The target is an Lrp/AsnC family transcriptional regulator from Candidatus Verstraetearchaeota. The binding site spans a face of its beta sheet and the adjoining loops.

Target sequence: MHLVVLINADKTSVLDIVNEIEKIPAVLEVFPTFGRFDIVAFFSVNNLSEVKSLLNKISSLKGVIRMEELLEI

Starting 79-residue minibinder: SNPFVEAFREMMKVLKKHGLDKKDPTANVIAFVKIFSEAKIMKEEGASDEELEKVIKNNLGIDDKKSLREIRDVFKEYA

Target Val4, Leu6, Leu28, Phe31, Val40, Phe42 and Leu70 form a hydrophobic surface, bordered by Glu29, Glu72 and the loop from Thr33 to Phe37. The binder covers it mainly with helices 1 and 2. All structures, and every gain, loss or tie in binding, are computed rather than measured. Changes are always to the binder.

## Round 1

Asparagine 2 goes to threonine, phenylalanine 8 to leucine, lysine 23 to tyrosine and valine 33 to tryptophan. Asn2 touches target Leu28, Phe8 target Phe31 and Phe42, and Val33 target Val4 and Leu70; Lys23 has no steady partner.

Applied to the starting design, the set is predicted to strongly disfavor binding. No reliable pose emerges, possibly because tryptophan crowds the sheet or leucine underfills the aromatic patch.

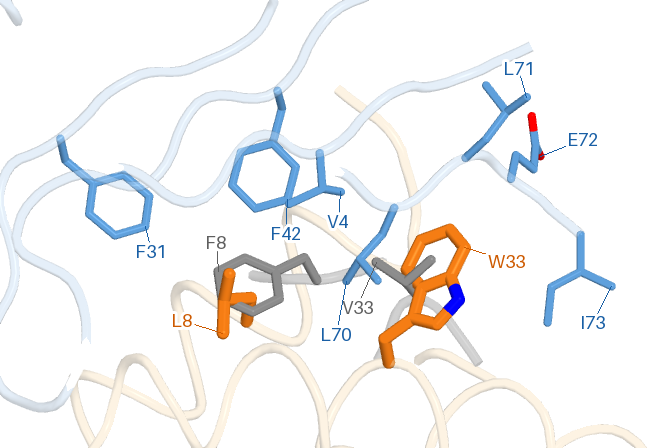
Valine 33 to tryptophan and phenylalanine 8 to leucine, old side chains gray and new orange, with target residues including Val4, Phe31, Phe42 and Leu70 in blue. These views use one predicted model apiece and draw its polar contacts as dashes; the discussion ignores those that don't recur across predictions.

## Round 2

Aspartate 24 changes to asparagine and proline 25 to aspartate. Entering helix 2, Asp24 touches target Gly35 and hydrogen-bonds to the Arg36 backbone, while Pro25 rests on target Phe34.

In silico, the pair should lower affinity. Asn24 only grazes the target loop, a loss that may outweigh Asp25 meeting target Thr33 and new hydrogen bonds from Asp25 and Thr26 to the target's Phe34 backbone.

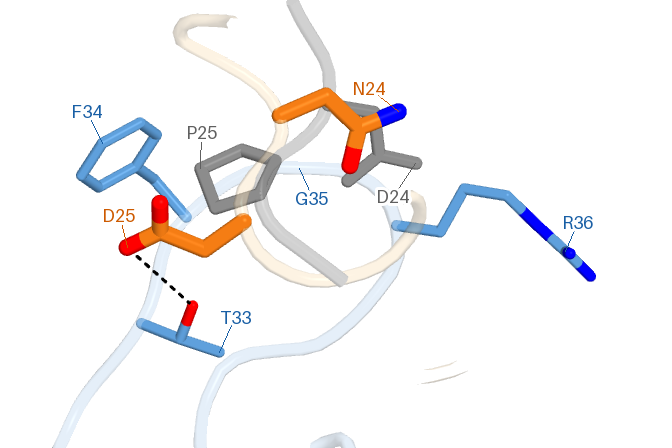
Aspartate 24 to asparagine and proline 25 to aspartate, beside target Thr33 through Arg36.

## Round 3

In helix 2, isoleucine 30 goes to glutamate and lysine 40 to asparagine. Ile30 lies against target Leu6 and Leu70; Lys40 salt-bridges target Glu72 and hydrogen-bonds to the Ile73 backbone.

The modelled association is essentially unaltered, and the starting design stays. Glu30 keeps the packing and joins binder Asp24 in pairing with target Arg36, though near the target's like-charged Glu68. Asn40 makes only a hydrogen bond to target Glu72. Gains and losses plausibly cancel.

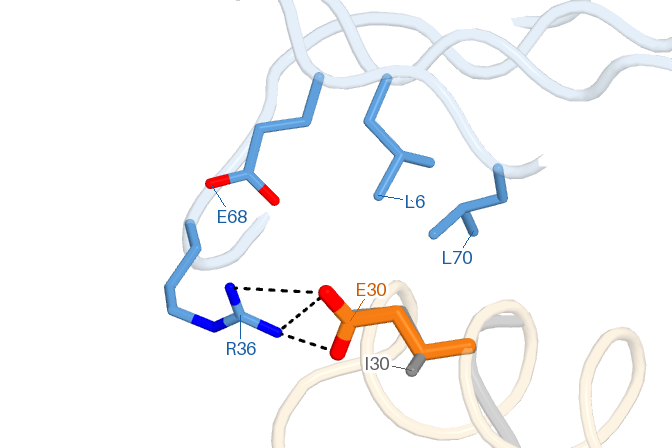
Isoleucine 30 to glutamate, with target Leu6, Arg36, Glu68 and Leu70.

## Round 4

The changes are phenylalanine 4 to tyrosine, phenylalanine 8 to leucine, threonine 26 to alanine and lysine 40 to arginine. On helix 1, Phe4 nestles among target His2, Val4, Phe42 and Glu72, and Phe8 spans target Phe31 and Phe42. Thr26 touches target Phe37, and Lys40 target Glu72 and Ile73.

The variant loses heavily on predicted affinity. Target Val4, Phe31 and Val40 slip away from binder Tyr4, Leu8 and Val29 respectively, suggesting a looser hydrophobic core.

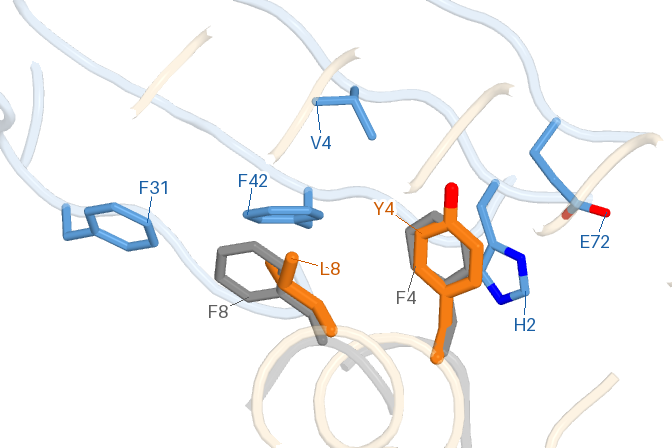
Phenylalanine 4 to tyrosine and phenylalanine 8 to leucine, near target Val4, Phe31 and Phe42.

## Round 5

Phenylalanine 4 goes to serine, phenylalanine 8 to leucine, valine 33 to tyrosine and lysine 40 to arginine. Both phenylalanines touch target Phe42, Val33 covers target Val4 and Leu70, and Lys40 pairs with target Glu72.

By the model's reckoning, this is a far weaker binder, with no dependable placement. Serine probably leaves a cavity, while tyrosine may be too large.

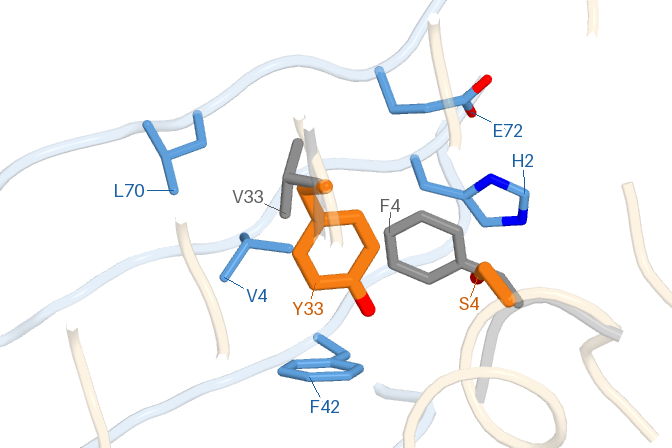
Valine 33 to tyrosine and phenylalanine 4 to serine, overlaid on the earlier pose near target Val4, Phe42 and Leu70.

## Round 6

This round takes asparagine 2 to serine, phenylalanine 4 to leucine, valine 5 to isoleucine and isoleucine 71 to leucine. Asn2 and Val5 touch target Leu28, and Phe4 and Val5 target Phe42. Ile71, in helix 4, has no steady target contact.

The combination is expected to impair binding severely, and its pose is unresolved. Losing the Phe4 ring is one plausible cause.

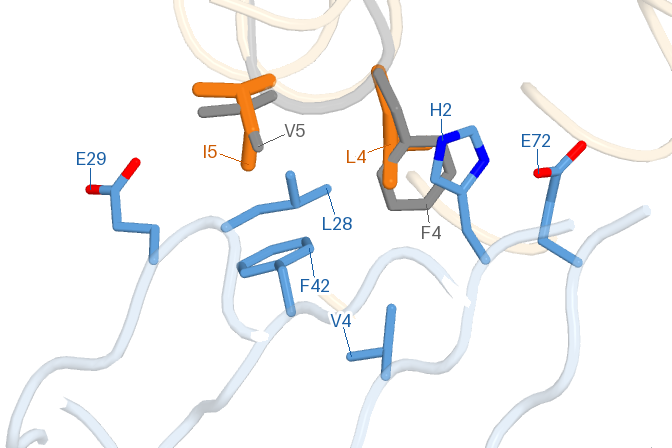
Phenylalanine 4 to leucine and valine 5 to isoleucine, near target His2, Leu28 and Phe42.

## Round 7

Asparagine 2 changes to aspartate, proline 25 to isoleucine, asparagine 28 to aspartate and lysine 54 to glutamate. Asn2, in the opening loop, touches target Leu28, and Pro25 target Phe34; the others lack steady target contacts.

Applied together, these are predicted to favor binding, and the variant becomes the best design so far. Asp2 keeps target Leu28 and adds packing and a hydrogen bond with His2, whose ring suits a carboxylate partner. Ile25 meets target Thr33, while Asp28 and Glu54 remain unengaged. The new bond may contribute, but no change is isolated.

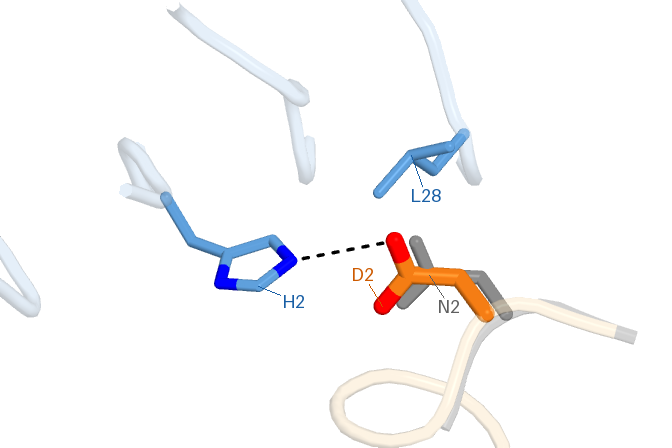
Asparagine 2 to aspartate, with target His2 and Leu28.

## Round 8

Phenylalanine 4 goes to arginine and valine 5 to phenylalanine. Both original residues lean on target Phe42, with Val5 also reaching target Leu28.

In silico, affinity should fall sharply, and no trustworthy pose is found. A charge at a largely nonpolar site, with extra bulk beside it, probably unseats helix 1.

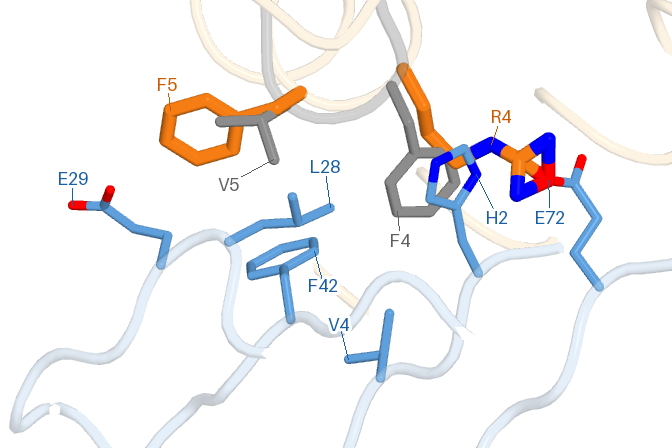
Phenylalanine 4 to arginine and valine 5 to phenylalanine, near target Val4, Leu28 and Phe42.

## Round 9

The changes are valine 5 to methionine, aspartate 24 to asparagine, isoleucine 30 to glutamine and serine 37 to histidine. Val5 touches target Leu28 and Phe42, Asp24 target Gly35 and Arg36, and Ile30 target Leu6 and Leu70; Ser37 grazes target Glu72.

Against the best design so far, the variant roughly ties on computed affinity and is not kept. Met5 adds target Glu29, and Gln30 trades target Leu70 for a hydrogen bond to Glu68. Asn24 and His37 only skim the target. The additions may offset the weakened loop contact.

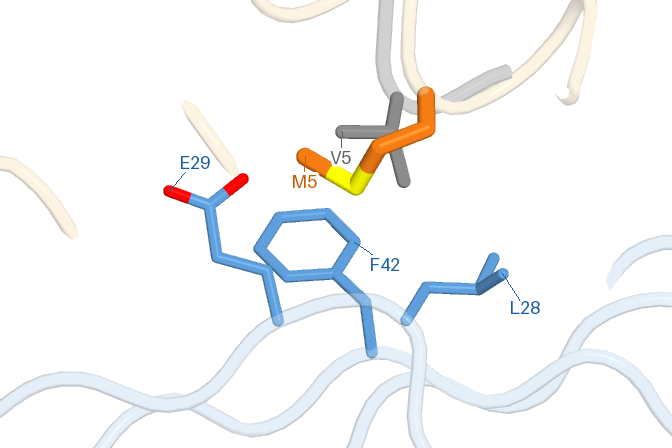
Valine 5 to methionine, with target Leu28, Glu29 and Phe42.

## Round 10

Lysine 23 goes to proline in the loop before helix 2, and serine 37 to asparagine within that helix. The old residues merely brush target Phe34 and Glu72 respectively.

The model reckons this a stronger binder, making it the best design so far. Pro23 stays marginal, but Asn37 lies against target Glu72 and hydrogen-bonds to the Leu71 and Ile73 backbone. Binder Thr26 also gains target Arg36. The longer amide probably reaches backbone that serine cannot, although proline may help by stiffening the loop.

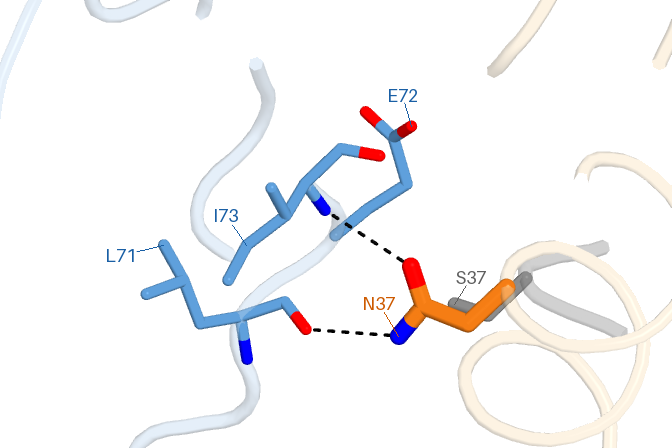
Serine 37 to asparagine, with target Leu71, Glu72 and Ile73.

## Round 11

In helix 2, valine 29 changes to serine and phenylalanine 36 to valine. Val29 sits on target Val40, and Phe36 against target Glu72.

The pair is expected to impair binding greatly. Val36 still meets target Glu72, but Ser29 scarcely reaches the sheet, and binder Asp24 and Thr26 lose contacts with target Arg36. A new hydrogen bond from binder Tyr78 to target Glu72 apparently cannot replace the lost packing.

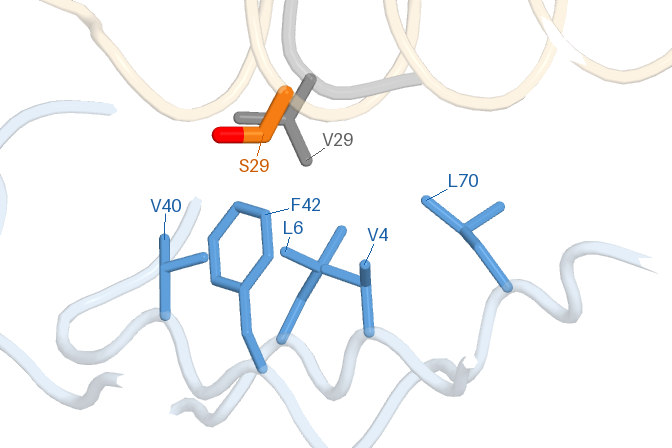
Valine 29 to serine, near target Val40 and Phe42.

## Round 12

Phenylalanine 4 goes to asparagine, isoleucine 25 to leucine, valine 29 to leucine and valine 33 to isoleucine. Phe4 and Val33 share target Val4, Ile25 now touches target Phe31, and Val29 covers target Val40.

These changes are predicted to strongly disfavor binding, leaving the pose uncertain. Asparagine likely cannot fill the ring's space, and larger residues at 29 and 33 may crowd the sheet.

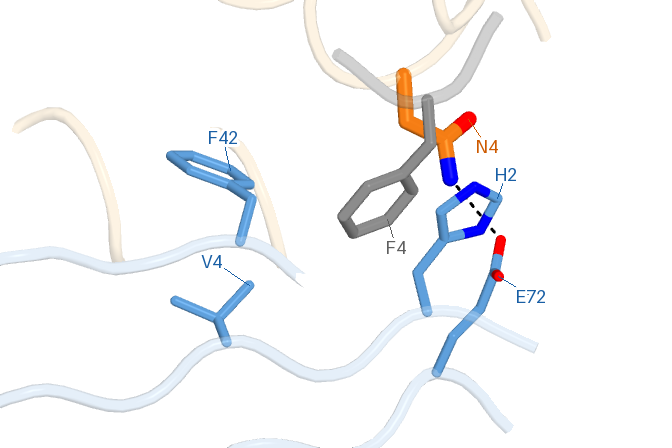
Phenylalanine 4 to asparagine, with target His2, Val4, Phe42 and Glu72.

## Round 13

This round takes phenylalanine 4 to tyrosine, phenylalanine 8 to glutamine, valine 29 to isoleucine and lysine 40 to histidine. The phenylalanines share target Phe42, Val29 touches target Val40, and Lys40 holds target Glu72 and Ile73.

In silico, affinity should drop steeply. No convincing complex forms, perhaps because polar groups enter the hydrophobic patch while histidine, mostly neutral, replaces a charged anchor.

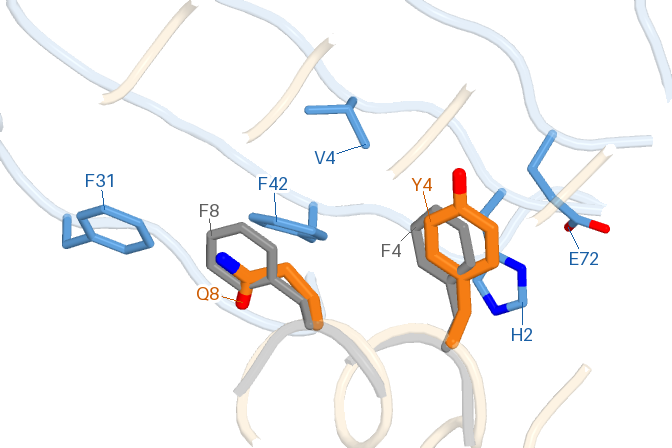
Phenylalanine 4 to tyrosine and phenylalanine 8 to glutamine, overlaid on the earlier pose near target Val4, Phe31 and Phe42.

## Round 14

Valine 33 changes to isoleucine and lysine 40 to arginine. Val33 contacts target Val4 and Leu70, and Lys40 target Glu72 and Ile73.

Relative to the best design so far, the modelled association is much weaker. Both replacements keep those partners, though binder Asn37 loses its bond to target Ile73, and Thr26 leaves target Arg36. Added bulk may shift helix 2, but the contacts do not explain so large a drop.

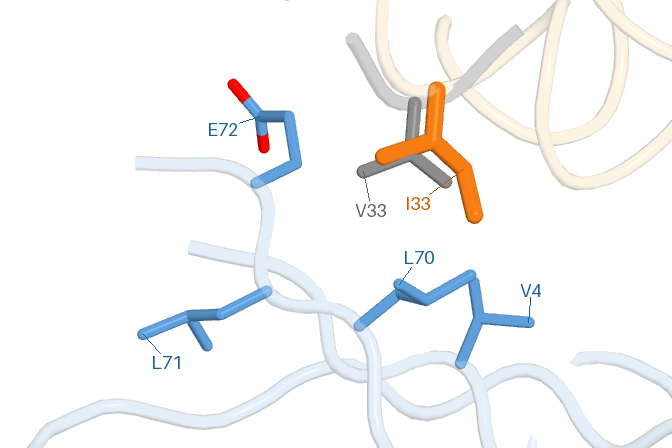
Valine 33 to isoleucine, near target Val4 and Leu70.

## Round 15

Arginine 9 goes to asparagine, threonine 26 to tryptophan, valine 33 to serine and lysine 40 to methionine. Arg9 and Lys40 salt-bridge target Glu29 and Glu72 respectively. Thr26 touches target Arg36 and Phe37, and Val33 target Val4 and Leu70.

The variant loses by a wide margin on predicted affinity. Trp26 keeps its loop partners, but the other new residues hardly reach the target. Losing both salt bridges along with sheet packing is the likely cause.

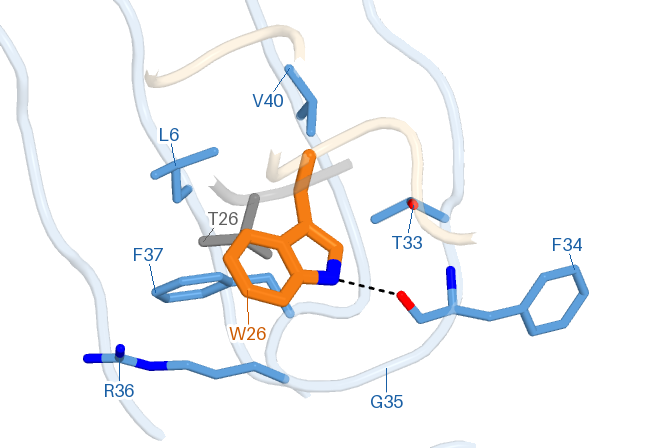
Threonine 26 to tryptophan, beside target Thr33 through Phe37.

## Round 16

The changes are arginine 9 to lysine and lysine 40 to glutamine. Arg9, on helix 1, pairs with target Glu29, and Lys40 with target Glu72 and the Ile73 backbone.

By the model's reckoning, this is a much weaker binder. Lys9 preserves its salt bridge, whereas Gln40 only hydrogen-bonds to target Glu72. The lost charge may matter, yet asparagine at 40 is tolerated in round 3, so the surrounding sequence or the change at 9 may contribute.

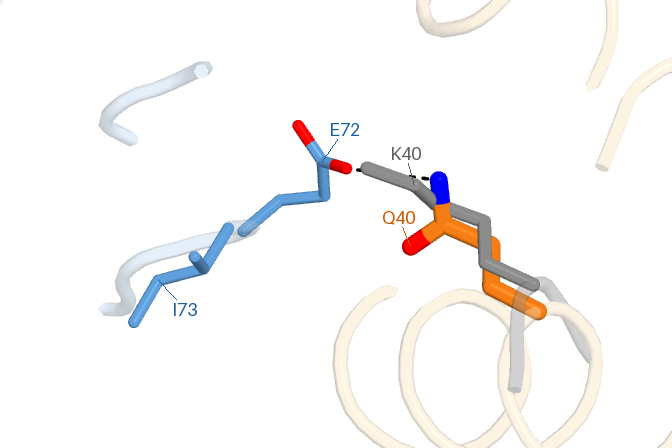
Lysine 40 to glutamine, with target Glu72 and Ile73.

## Round 17

Valine 5 goes to alanine and isoleucine 25 to serine. Val5 rests on target Leu28 and Phe42, and Ile25 on target Phe31.

The pair is predicted to impair binding severely. Ala5 loses target Phe42, and Ser25 exchanges its packing for hydrogen bonds to the target's Phe34 backbone. Binder Phe8 and Val29 pick up target Phe31 and Phe42 respectively, but apparently cannot make up the missing nonpolar bulk.

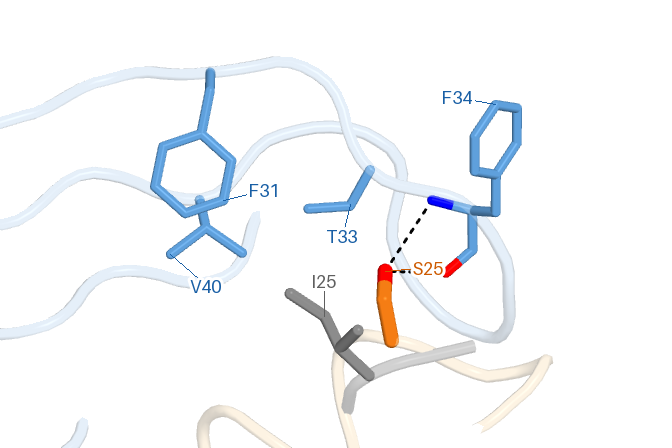
Isoleucine 25 to serine, near target Phe31, Thr33 and Phe34.

## Overall design and target preferences

The best design overall comes from round 10 and is predicted to bind better than the start. It carries Asp2, Ile25, Asp28 and Glu54 from round 7, plus Pro23 and Asn37.

Final sequence: SDPFVEAFREMMKVLKKHGLDKPDITADVIAFVKIFNEAKIMKEEGASDEELEEVIKNNLGIDDKKSLREIRDVFKEYA

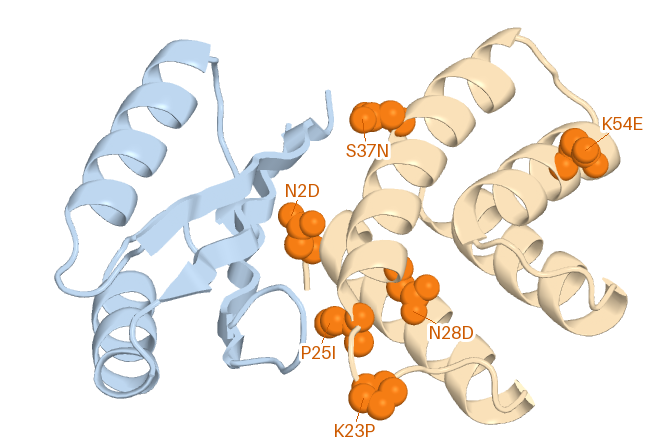
The final complex, with the target pale blue, the binder pale orange and side chains that differ from the start as orange spheres.

The predictions favor a closely fitted hydrophobic core, although every round combines changes, so individual preferences are inferences. Binder Phe4, Val5 and Phe8 gather around target Phe42, and Ile25 covers target Phe31. Compact valines suit position 29, over target Val40, and 33, over target Val4 and Leu70. Position 30 appears to tolerate long polar side chains.

At the rim, the predictions favor Asp2 for target His2, Arg9 for target Glu29, Asp24 and Thr26 for the loop around target Arg36, and Phe36, Asn37 and Lys40 for target Glu72 and its neighboring backbone. They argue against replacing either helix 1 phenylalanine, resizing the valines at 29 and 33, shrinking Val5, or trading nonpolar packing for hydrogen bonds to the target loop.